# A nanobody against a CdiA tRNA nuclease domain

The surface this nanobody covered combined a helical face with a neighboring stretch of beta strand, offering both aromatic and charged side chains. It belonged to a tRNA nuclease CdiA C-terminal domain-containing protein from Oscillatoriales.

Target sequence: MVESNDVKTSWEIYSTAEPEYERYYFDIDSGGFVLIHREHSTTASEIFVAESLAKQGKQVKFLSERSELREKTADAEVDGELWEFKELRNATNVRGAVQRDIRDGKKQARNIVYHINQHYNILDINEGIRSAVRMDSKRLIGKITLIYNSCERQTFTREQLKNGQNFR

Starting nanobody: QVQLVESGGGLVQPRGSLRLSCAASGFTISGYVMSWYRQAPGKEREMVSTILDEGGFTNYSDSVKGRFTISRDNAKNTVYLHMNSLKPEDTAVYYCNAEYRGENPWGQGTQVTVSS

A model of the two together, with the target as the first chain:
Amino acid sequence: MVESNDVKTSWEIYSTAEPEYERYYFDIDSGGFVLIHREHSTTASEIFVAESLAKQGKQVKFLSERSELREKTADAEVDGELWEFKELRNATNVRGAVQRDIRDGKKQARNIVYHINQHYNILDINEGIRSAVRMDSKRLIGKITLIYNSCERQTFTREQLKNGQNFR
Amino acid sequence: QVQLVESGGGLVQPRGSLRLSCAASGFTISGYVMSWYRQAPGKEREMVSTILDEGGFTNYSDSVKGRFTISRDNAKNTVYLHMNSLKPEDTAVYYCNAEYRGENPWGQGTQVTVSS
């Protein structure tokens, strides 16, 4: 449960954000929020995920897409940690698409939130993730969160996935 | 059509009181962050007070703390600013503002004049 003092602190952060950031959404119950850098073109999937995270009290900040200082181009900070936002949509080979999306996402951020935006067989998703984790010899993956269109989500660490945890 | 309409402004003596109202139409204020701003001639618009929810967190600029009180009545779709111990420096046009999901409608303002 987020206490009222946490909401006050969160509002102060949100309301005093740097001018480069637009204030998109503040969740008055939890204190979660969404800030969007003016040089970040958000997708519908990114907004869906960010609002879901904010409603659970997370502080989401979409980063600039155009910074010359960015060699690592994570999509966002979530509670101060870098996250890559991926979307599974219109894939016919779900296992392959998932494996590639995680492989590519780990190059941008250790933490990946993956919006499952199509119907799916959970076995195919788990196989794709297992393959990507198995191939992660440099240990770039930190956490993987799946989020469904129901807003239900599950998060596992790399270690949990290596130890046989499956998404359901 | 989305609208915010302020009322209750006027001419008042120093140390006097006023109550401003902001009536919303075309949307419900539930879920919105509601604020009062003011703008004196030749100056930038500045935040006066913000309220996050009915009975919830409120924030005030230092210049009005202890003198002004913001409140909201979601059932009446209205936000209030109770202004006490008014000073000539409070003379400004007062604006109501709502914020939700990148939407940021403003009212047209109500004039408050505190005679010196």
């Amino acid at each position: 449960m987020v206490e009222s003092n946490d909401v006050k602190t969160s509002w102060e952060i949100y309301s005093t954000a740097e001018p480069e950031y637009e204030r998109y959404y503040f969740d008055i119950d939890s204190g979660g929020f969404v800030l969007i850098h003016r040089e970040h073109s958000t997708t519908a999937s990114e907004i869906f995920v960010a609002e879901s995270l904010a409603k659970q009290g997370k502080q989401v900040k979409f980063l600039s897409e155009r910074s010359e200082l960015r060699e690592k181009t994570a999509d966002a900070e979530v509670d101060g940690e870098l996250w890559e936002f991926k979307e599974l949509r219109n894939a016919t080979n779900v296992r392959g698409a998932v494996q590639r999306d995680i492989r590519d996402g780990k190059k941008q951020a250790r933490n990946i939130v993956y919006h499952i935006n199509q119907h799916y067989n959970i076995l195919d998703i788990n196989e794709g993730i297992r393959s990507a984790v198995r191939m992660d010899s440099k240990r770039l993956i930190g956490k993987i969160t799946l989020i469904y269109n129901s807003c239900e989500r599950q998060t596992f660490t790399r270690e949990q996935l290596k130890n046989g945890q499956n998404f359901r | 059509q989305v609208q915010l309409v302020e009322s209750g402004g006027g001419l008042v003596q120093p140390r006097g009181s006023l109550r401003l109202s902001c009536a919303a139409s075309g949307f419900t204020i539930s879920g919105y962050v509601m604020s009062w701003y003011r703008q004196a001639p030749g100056k930038e618009r500045e935040m006066v007070s913000t309220i996050l929810d009915e009975g919830g967190f409120t924030n005030y600029s230092d210049s009005v703390k202890g003198r002004f009180t913001i409140s909201r009545d979601n059932a009446k779709n209205t936000v209030y600013l109770h202004m006490n111990s008014l000073k000539p420096e409070d003379t400004a046009v007062y604006y109501c503002n709502a914020e939700y999901r990148g939407e940021n409608p403003w009212g047209q303002g109500t004039q408050v004049t505190v005679s010196s």

Nothing here was measured: the structures were computed, and every verdict on binding came from a predicted interface score. Residues are numbered sequentially along each chain, without an antibody numbering scheme. Each round made two swaps in the nanobody and was compared with the reference, the best design up to that point.

Round 1. The swaps were p.Gly31Tyr in CDR1 and p.Asp53Glu in CDR2. Gly31 had grazed target Ile28, while Asp53 sat near the like charge of target Asp29. The variant was inferior by the score and was dropped. No reliable pose emerged, but glutamate kept the negative charge, so any repulsion may have persisted.

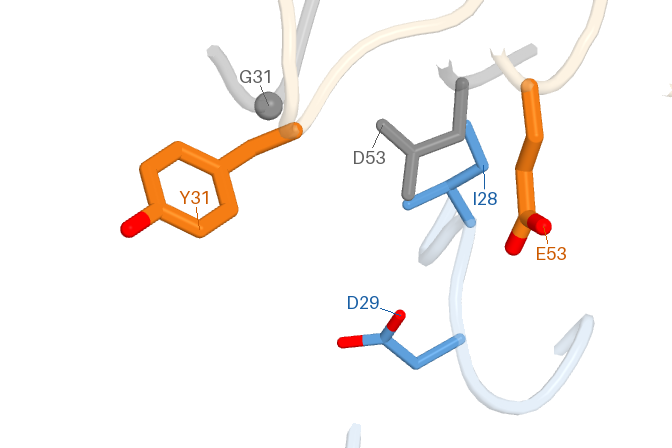
The sites of p.Gly31Tyr and p.Asp53Glu beside target Ile28 and Asp29, with old side chains gray, new ones orange and target residues blue. Each close-up shows one of several predicted models, with close polar atoms joined by dashes; only those that persist from model to model count as bonds in the text.

Round 2. Phe57 in CDR2, which rested against target Lys8, underwent p.Phe57Trp. In CDR3, p.Gly102Gln replaced a glycine that shared a backbone hydrogen bond with target Tyr24. The pair was computed to be strongly unfavorable. The binder could not be placed with confidence, and added bulk at either site may have been responsible.

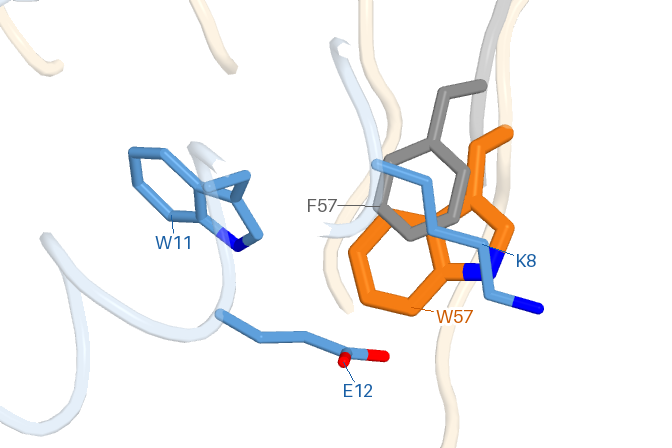
A close view of p.Phe57Trp with target Lys8, Trp11 and Glu12.

Round 3. The same positions, facing target Lys8 and Tyr24, received p.Phe57Tyr and p.Gly102Asp. By the score this design was inferior, leaving the starting nanobody as the reference. Its pose was uncertain too. Glycine allows backbone shapes that other residues resist, which might have mattered here and in round 2.

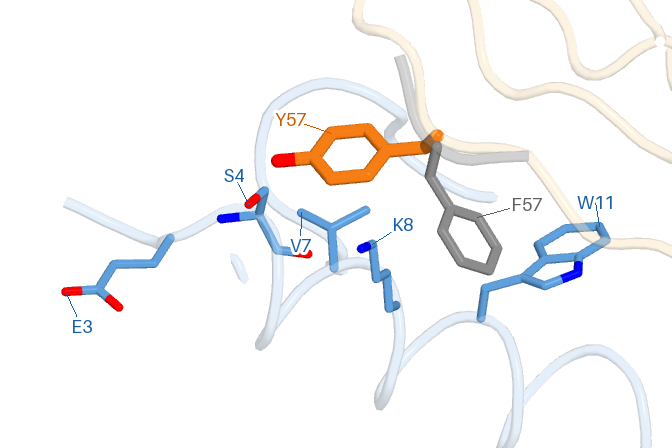
The p.Phe57Tyr variant laid onto the earlier pose, near target Val7, Lys8 and Trp11.

Round 4. Here p.Phe57Leu replaced the ring lying against target Lys8, and p.Glu103Arg reversed the charge of a CDR3 residue with no steady target contact. The result was far superior by the score, and both swaps entered the reference. The binder shifted, bringing Leu57 against target Trp11, while Arg103 had no steady partner. Hydrogen bonds formed from binder Ser35 to target Arg23, from Asn59 to target Glu12, and between Thr58 and target Trp11 through the backbone. Binder Glu99 lost its bond to target Tyr14, Tyr100 its packing on target Tyr25, and Gly102 its backbone pairing with target Tyr24. The smaller leucine may have let CDR2 settle against the helix, though neither swap was tested alone.

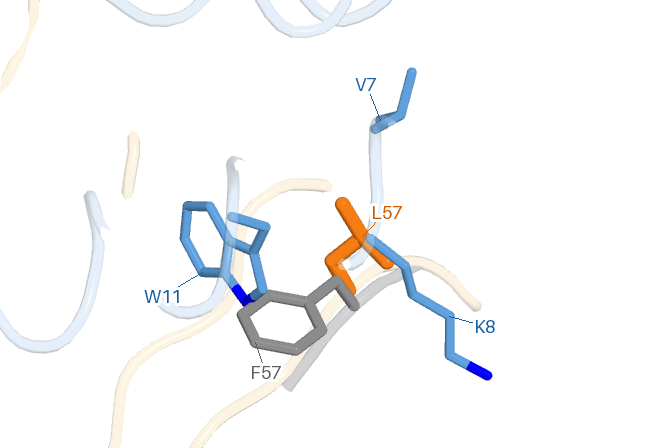
The site of p.Phe57Leu near target Val7, Lys8 and Trp11, with the old binder laid onto the new pose.

Round 5. The swap p.Thr58Val altered the CDR2 residue with the backbone bond to target Trp11, and p.Glu99Asp shortened the CDR3 side chain that packed and formed a salt bridge with target Arg23. Together they were computed to be unfavorable and were discarded. Both positions kept their contacts. Binder Tyr37 gained a hydrogen bond to target Arg23 and Thr50 met target Ser15, but Asn59 lost its bond to target Glu12. These exchanges did not clearly explain the decline.

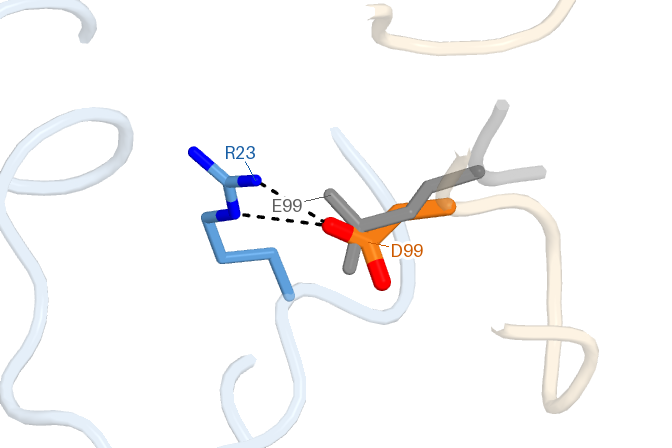
A close view of p.Glu99Asp with target Arg23.

Round 6. This round paired p.Gly31Asn, at a position now without a steady contact, with p.Thr58Val, at the backbone bond to target Trp11. The design proved superior by the score and became the reference. Asn31 found no lasting partner, Val58 kept the bond, and binder Tyr100 regained its packing on target Tyr25. A backbone bond needs no threonine hydroxyl, which may explain why valine was tolerated. Its presence here also cast suspicion on Asp99 in round 5.

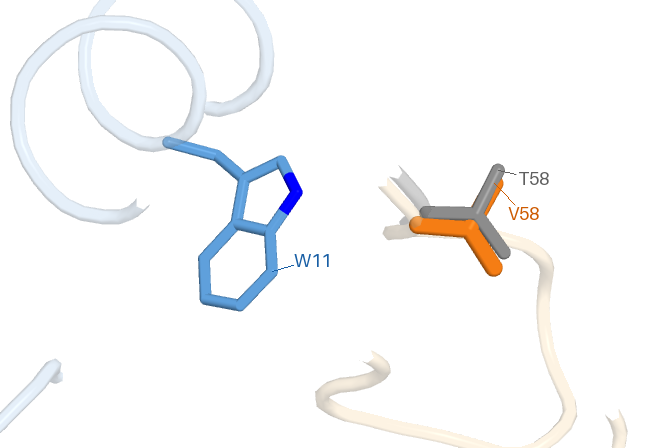
A close view of p.Thr58Val with target Trp11.

Round 7. Next came p.Val58Arg, at the backbone link to target Trp11, and p.Tyr100Trp, at the CDR3 ring resting on target Tyr25. The score rated the variant far inferior. No dependable pose was found; either larger side chain could have crowded its surroundings.

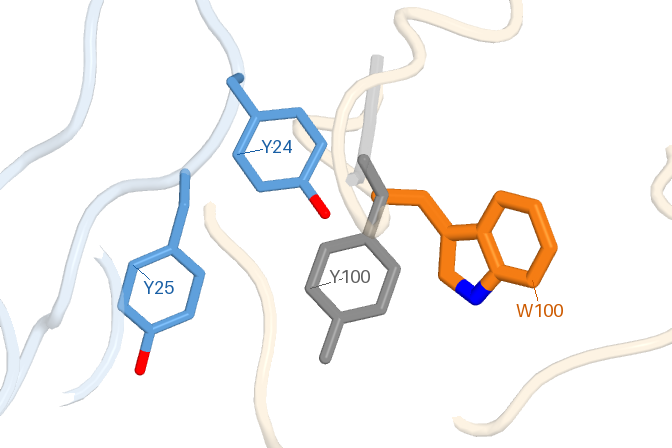
A close view of p.Tyr100Trp with target Tyr24 and Tyr25.

Round 8. The swaps were p.Asn59Val and p.Arg101Asn. Asn59 had hydrogen-bonded to target Glu12 and Ser15. Arg101, in CDR3, had paired backbones with target Tyr24, packed on Tyr24, Tyr25 and Glu51, and formed a salt bridge with Glu51 near the like charge of Lys55. The change was computed to be highly unfavorable. In a shifted pose, Val59 lay against target Lys8, Trp11 and Glu12, while Asn101 only brushed target Tyr25. Binder Ser35 and Thr50 lost their bonds to target Arg23, and Leu52 left target Phe26. New bonds from binder Tyr37, Thr50 and Val58, to target Arg23, Trp11 and Lys8 respectively, apparently could not compensate.

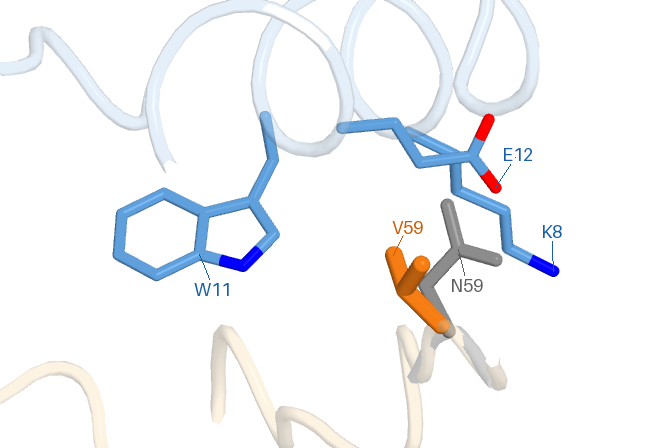
The site of p.Asn59Val near target Lys8, Trp11 and Glu12, with the old binder laid onto the new pose.

Round 9. In CDR2, p.Thr50Leu replaced a residue that packed on target Trp11 and hydrogen-bonded to target Arg23. With it came p.Gly102Asn, where glycine only skimmed target Glu22 and Tyr24. This design was much inferior by the score and had no trustworthy pose. Leucine lacks threonine's hydroxyl, and asparagine may have constrained the loop.

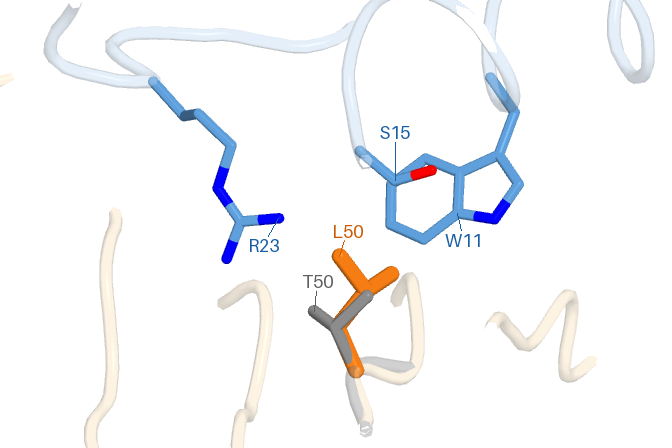
The p.Thr50Leu variant laid onto the earlier pose, near target Trp11, Ser15 and Arg23.

Round 10. Leu57, by now nestled against target Trp11 and Ile28, underwent p.Leu57His, while p.Arg101Tyr replaced the salt-bridge partner of target Glu51. The combination was computed to be very unfavorable, and its placement was unresolved. A polar ring on a hydrophobic patch and the missing positive charge were both plausible causes.

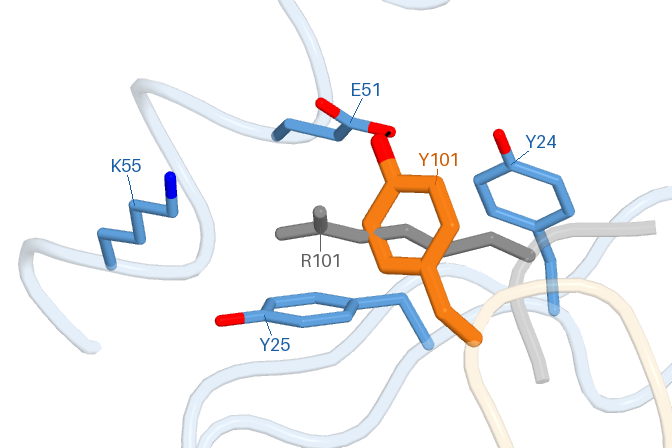
A close view of p.Arg101Tyr with target Tyr24, Tyr25, Glu51 and Lys55.

Round 11. The swap p.Leu57Phe restored the original residue at the position touching target Trp11 and Ile28, and p.Arg101Gly removed the side chain spanning target Tyr24, Tyr25 and Glu51. By the score, the variant was inferior by a wide margin. No firm pose emerged. Glycine could supply neither arginine's packing nor its charge, though phenylalanine may have shared the blame.

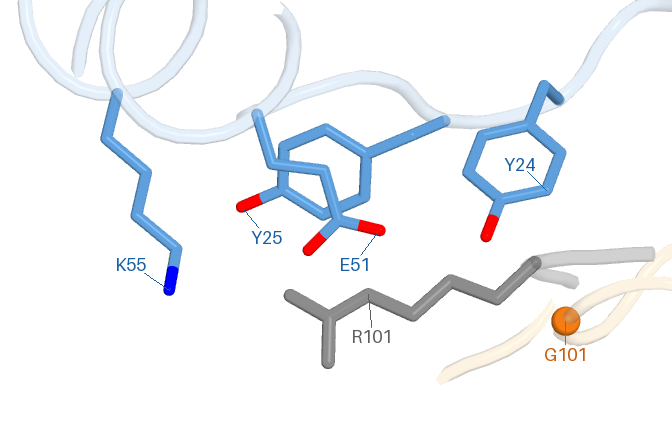
The p.Arg101Gly variant laid onto the earlier pose, near target Tyr24, Tyr25, Glu51 and Lys55.

Round 12. Here p.Asn59His changed the hydrogen-bonding partner of target Glu12 and Ser15, and p.Glu99Tyr changed the acid paired with target Arg23. The outcome was computed to be sharply unfavorable, with no convincing pose. Tyrosine cannot form a salt bridge in glutamate's place, and histidine may have fitted the helix poorly.

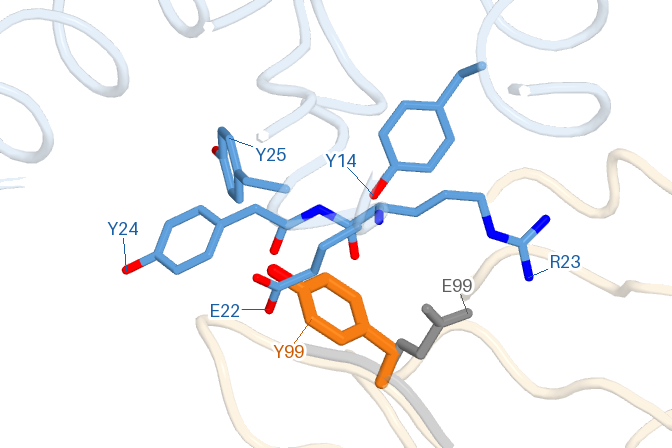
The p.Glu99Tyr variant laid onto the earlier pose, near target Tyr14, Glu22 and Arg23.

Round 13. Ile51 in CDR2, in only slight contact with target Trp11, underwent p.Ile51Lys, alongside p.Arg101Met at the salt bridge to target Glu51. The score placed this design far below the reference, and its pose was doubtful. Methionine offered a long chain without charge. Lysine may also have disturbed the nanobody's fold, since this isoleucine usually points inward.

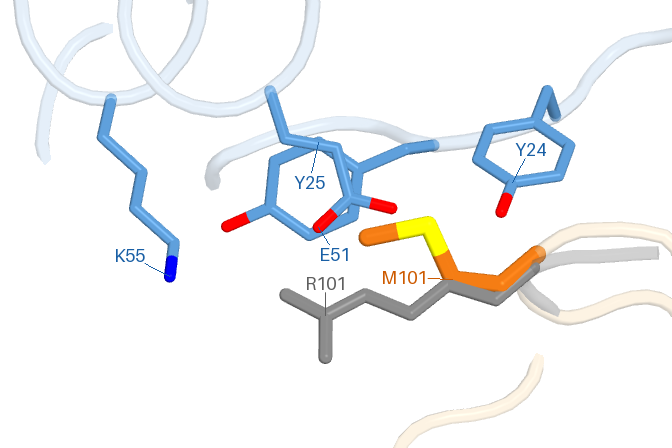
The p.Arg101Met variant laid onto the earlier pose, near target Tyr24, Tyr25, Glu51 and Lys55.

Round 14. Two neighbors changed through p.Thr50Gln and p.Ile51Trp. Thr50 had engaged target Trp11 and Arg23, whereas Ile51 had merely grazed Trp11. The pair was computed to be strongly unfavorable and gave no reliable pose. Glutamine can form hydrogen bonds, so its length, or the bulk of tryptophan, may have been the obstacle.

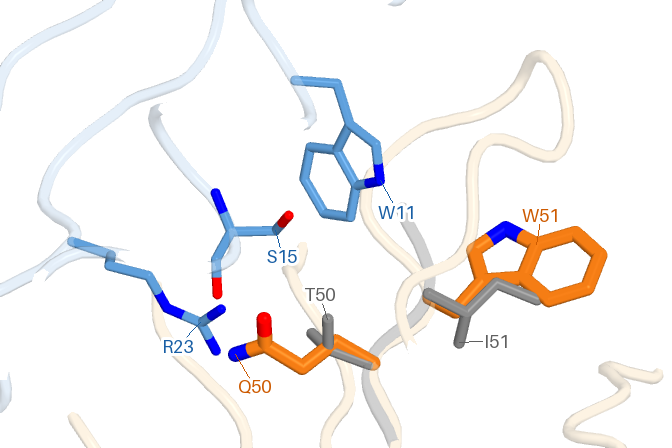
The variant with p.Thr50Gln and p.Ile51Trp laid onto the earlier pose, near target Trp11, Ser15 and Arg23.

Round 15. The swap p.Leu57Val shortened the side chain against target Trp11 and Ile28, and p.Tyr100Met replaced the ring on target Tyr25. The variant was greatly inferior by the score and could not be positioned confidently. Both new residues were hydrophobic, suggesting that reach or shape mattered at one or both sites.

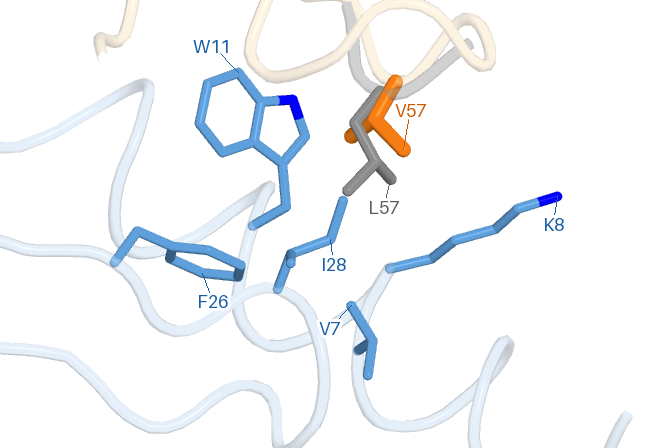
The p.Leu57Val variant laid onto the earlier pose, near target Trp11, Phe26 and Ile28.

Round 16. Adjacent CDR3 positions received p.Arg101Tyr and p.Gly102Tyr. Arg101 had engaged target Tyr24, Tyr25 and Glu51, and Gly102 had lightly touched target Glu22 and Tyr24. This was computed to be highly unfavorable, and the pose remained uncertain. Two neutral rings may have crowded the loop while forfeiting the salt bridge.

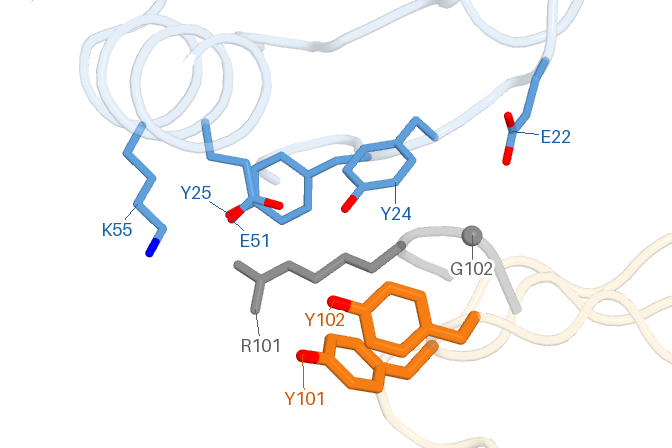
The variant with p.Arg101Tyr and p.Gly102Tyr laid onto the earlier pose, near target Glu22, Tyr24, Tyr25 and Glu51.

The best design overall came from round 6 and carried p.Gly31Asn, p.Phe57Leu, p.Thr58Val and p.Glu103Arg. It was far superior to the start by the score, with a confidently predicted interface.

Final nanobody: QVQLVESGGGLVQPRGSLRLSCAASGFTISNYVMSWYRQAPGKEREMVSTILDEGGLVNYSDSVKGRFTISRDNAKNTVYLHMNSLKPEDTAVYYCNAEYRGRNPWGQGTQVTVSS

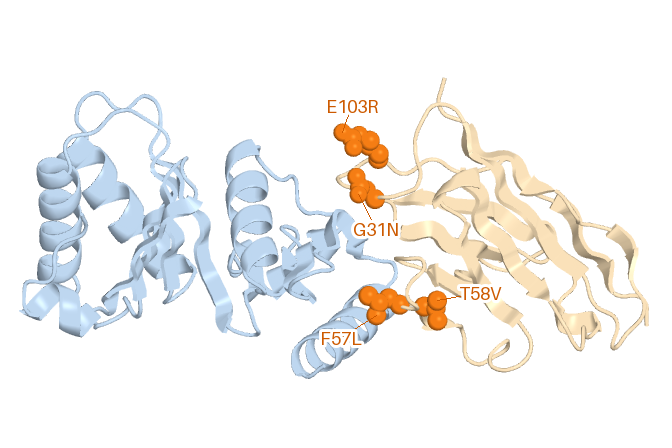
The whole final complex, with the target pale blue, the binder pale orange and side chains that differ from the start as orange spheres.

Because swaps came in pairs, preferences at single positions remained inferences. The predictions favored a modestly sized, largely hydrophobic cluster around target Trp11, made of binder Val33, Thr50, Leu52 and Leu57, with the leucines also covering target Ile28 and Leu52 reaching target Phe26. Along the helix, binder position 58 supplied a backbone bond and Asn59 a polar partner for target Glu12 and Ser15.

On the strand, the predictions favored surrounding target Arg23 with the acid of binder Glu99 and the small hydroxyl side chains of Ser35 and Thr50. Binder Tyr100 provided a ring for target Tyr25, and Arg101 combined backbone pairing to target Tyr24 with a long, positive side chain reaching target Glu51. Every variant that replaced Arg101 was far inferior by the score. The predictions also argued against bulk at binder positions 50 and 51, rings at 57, and replacing Glu99 or Gly102.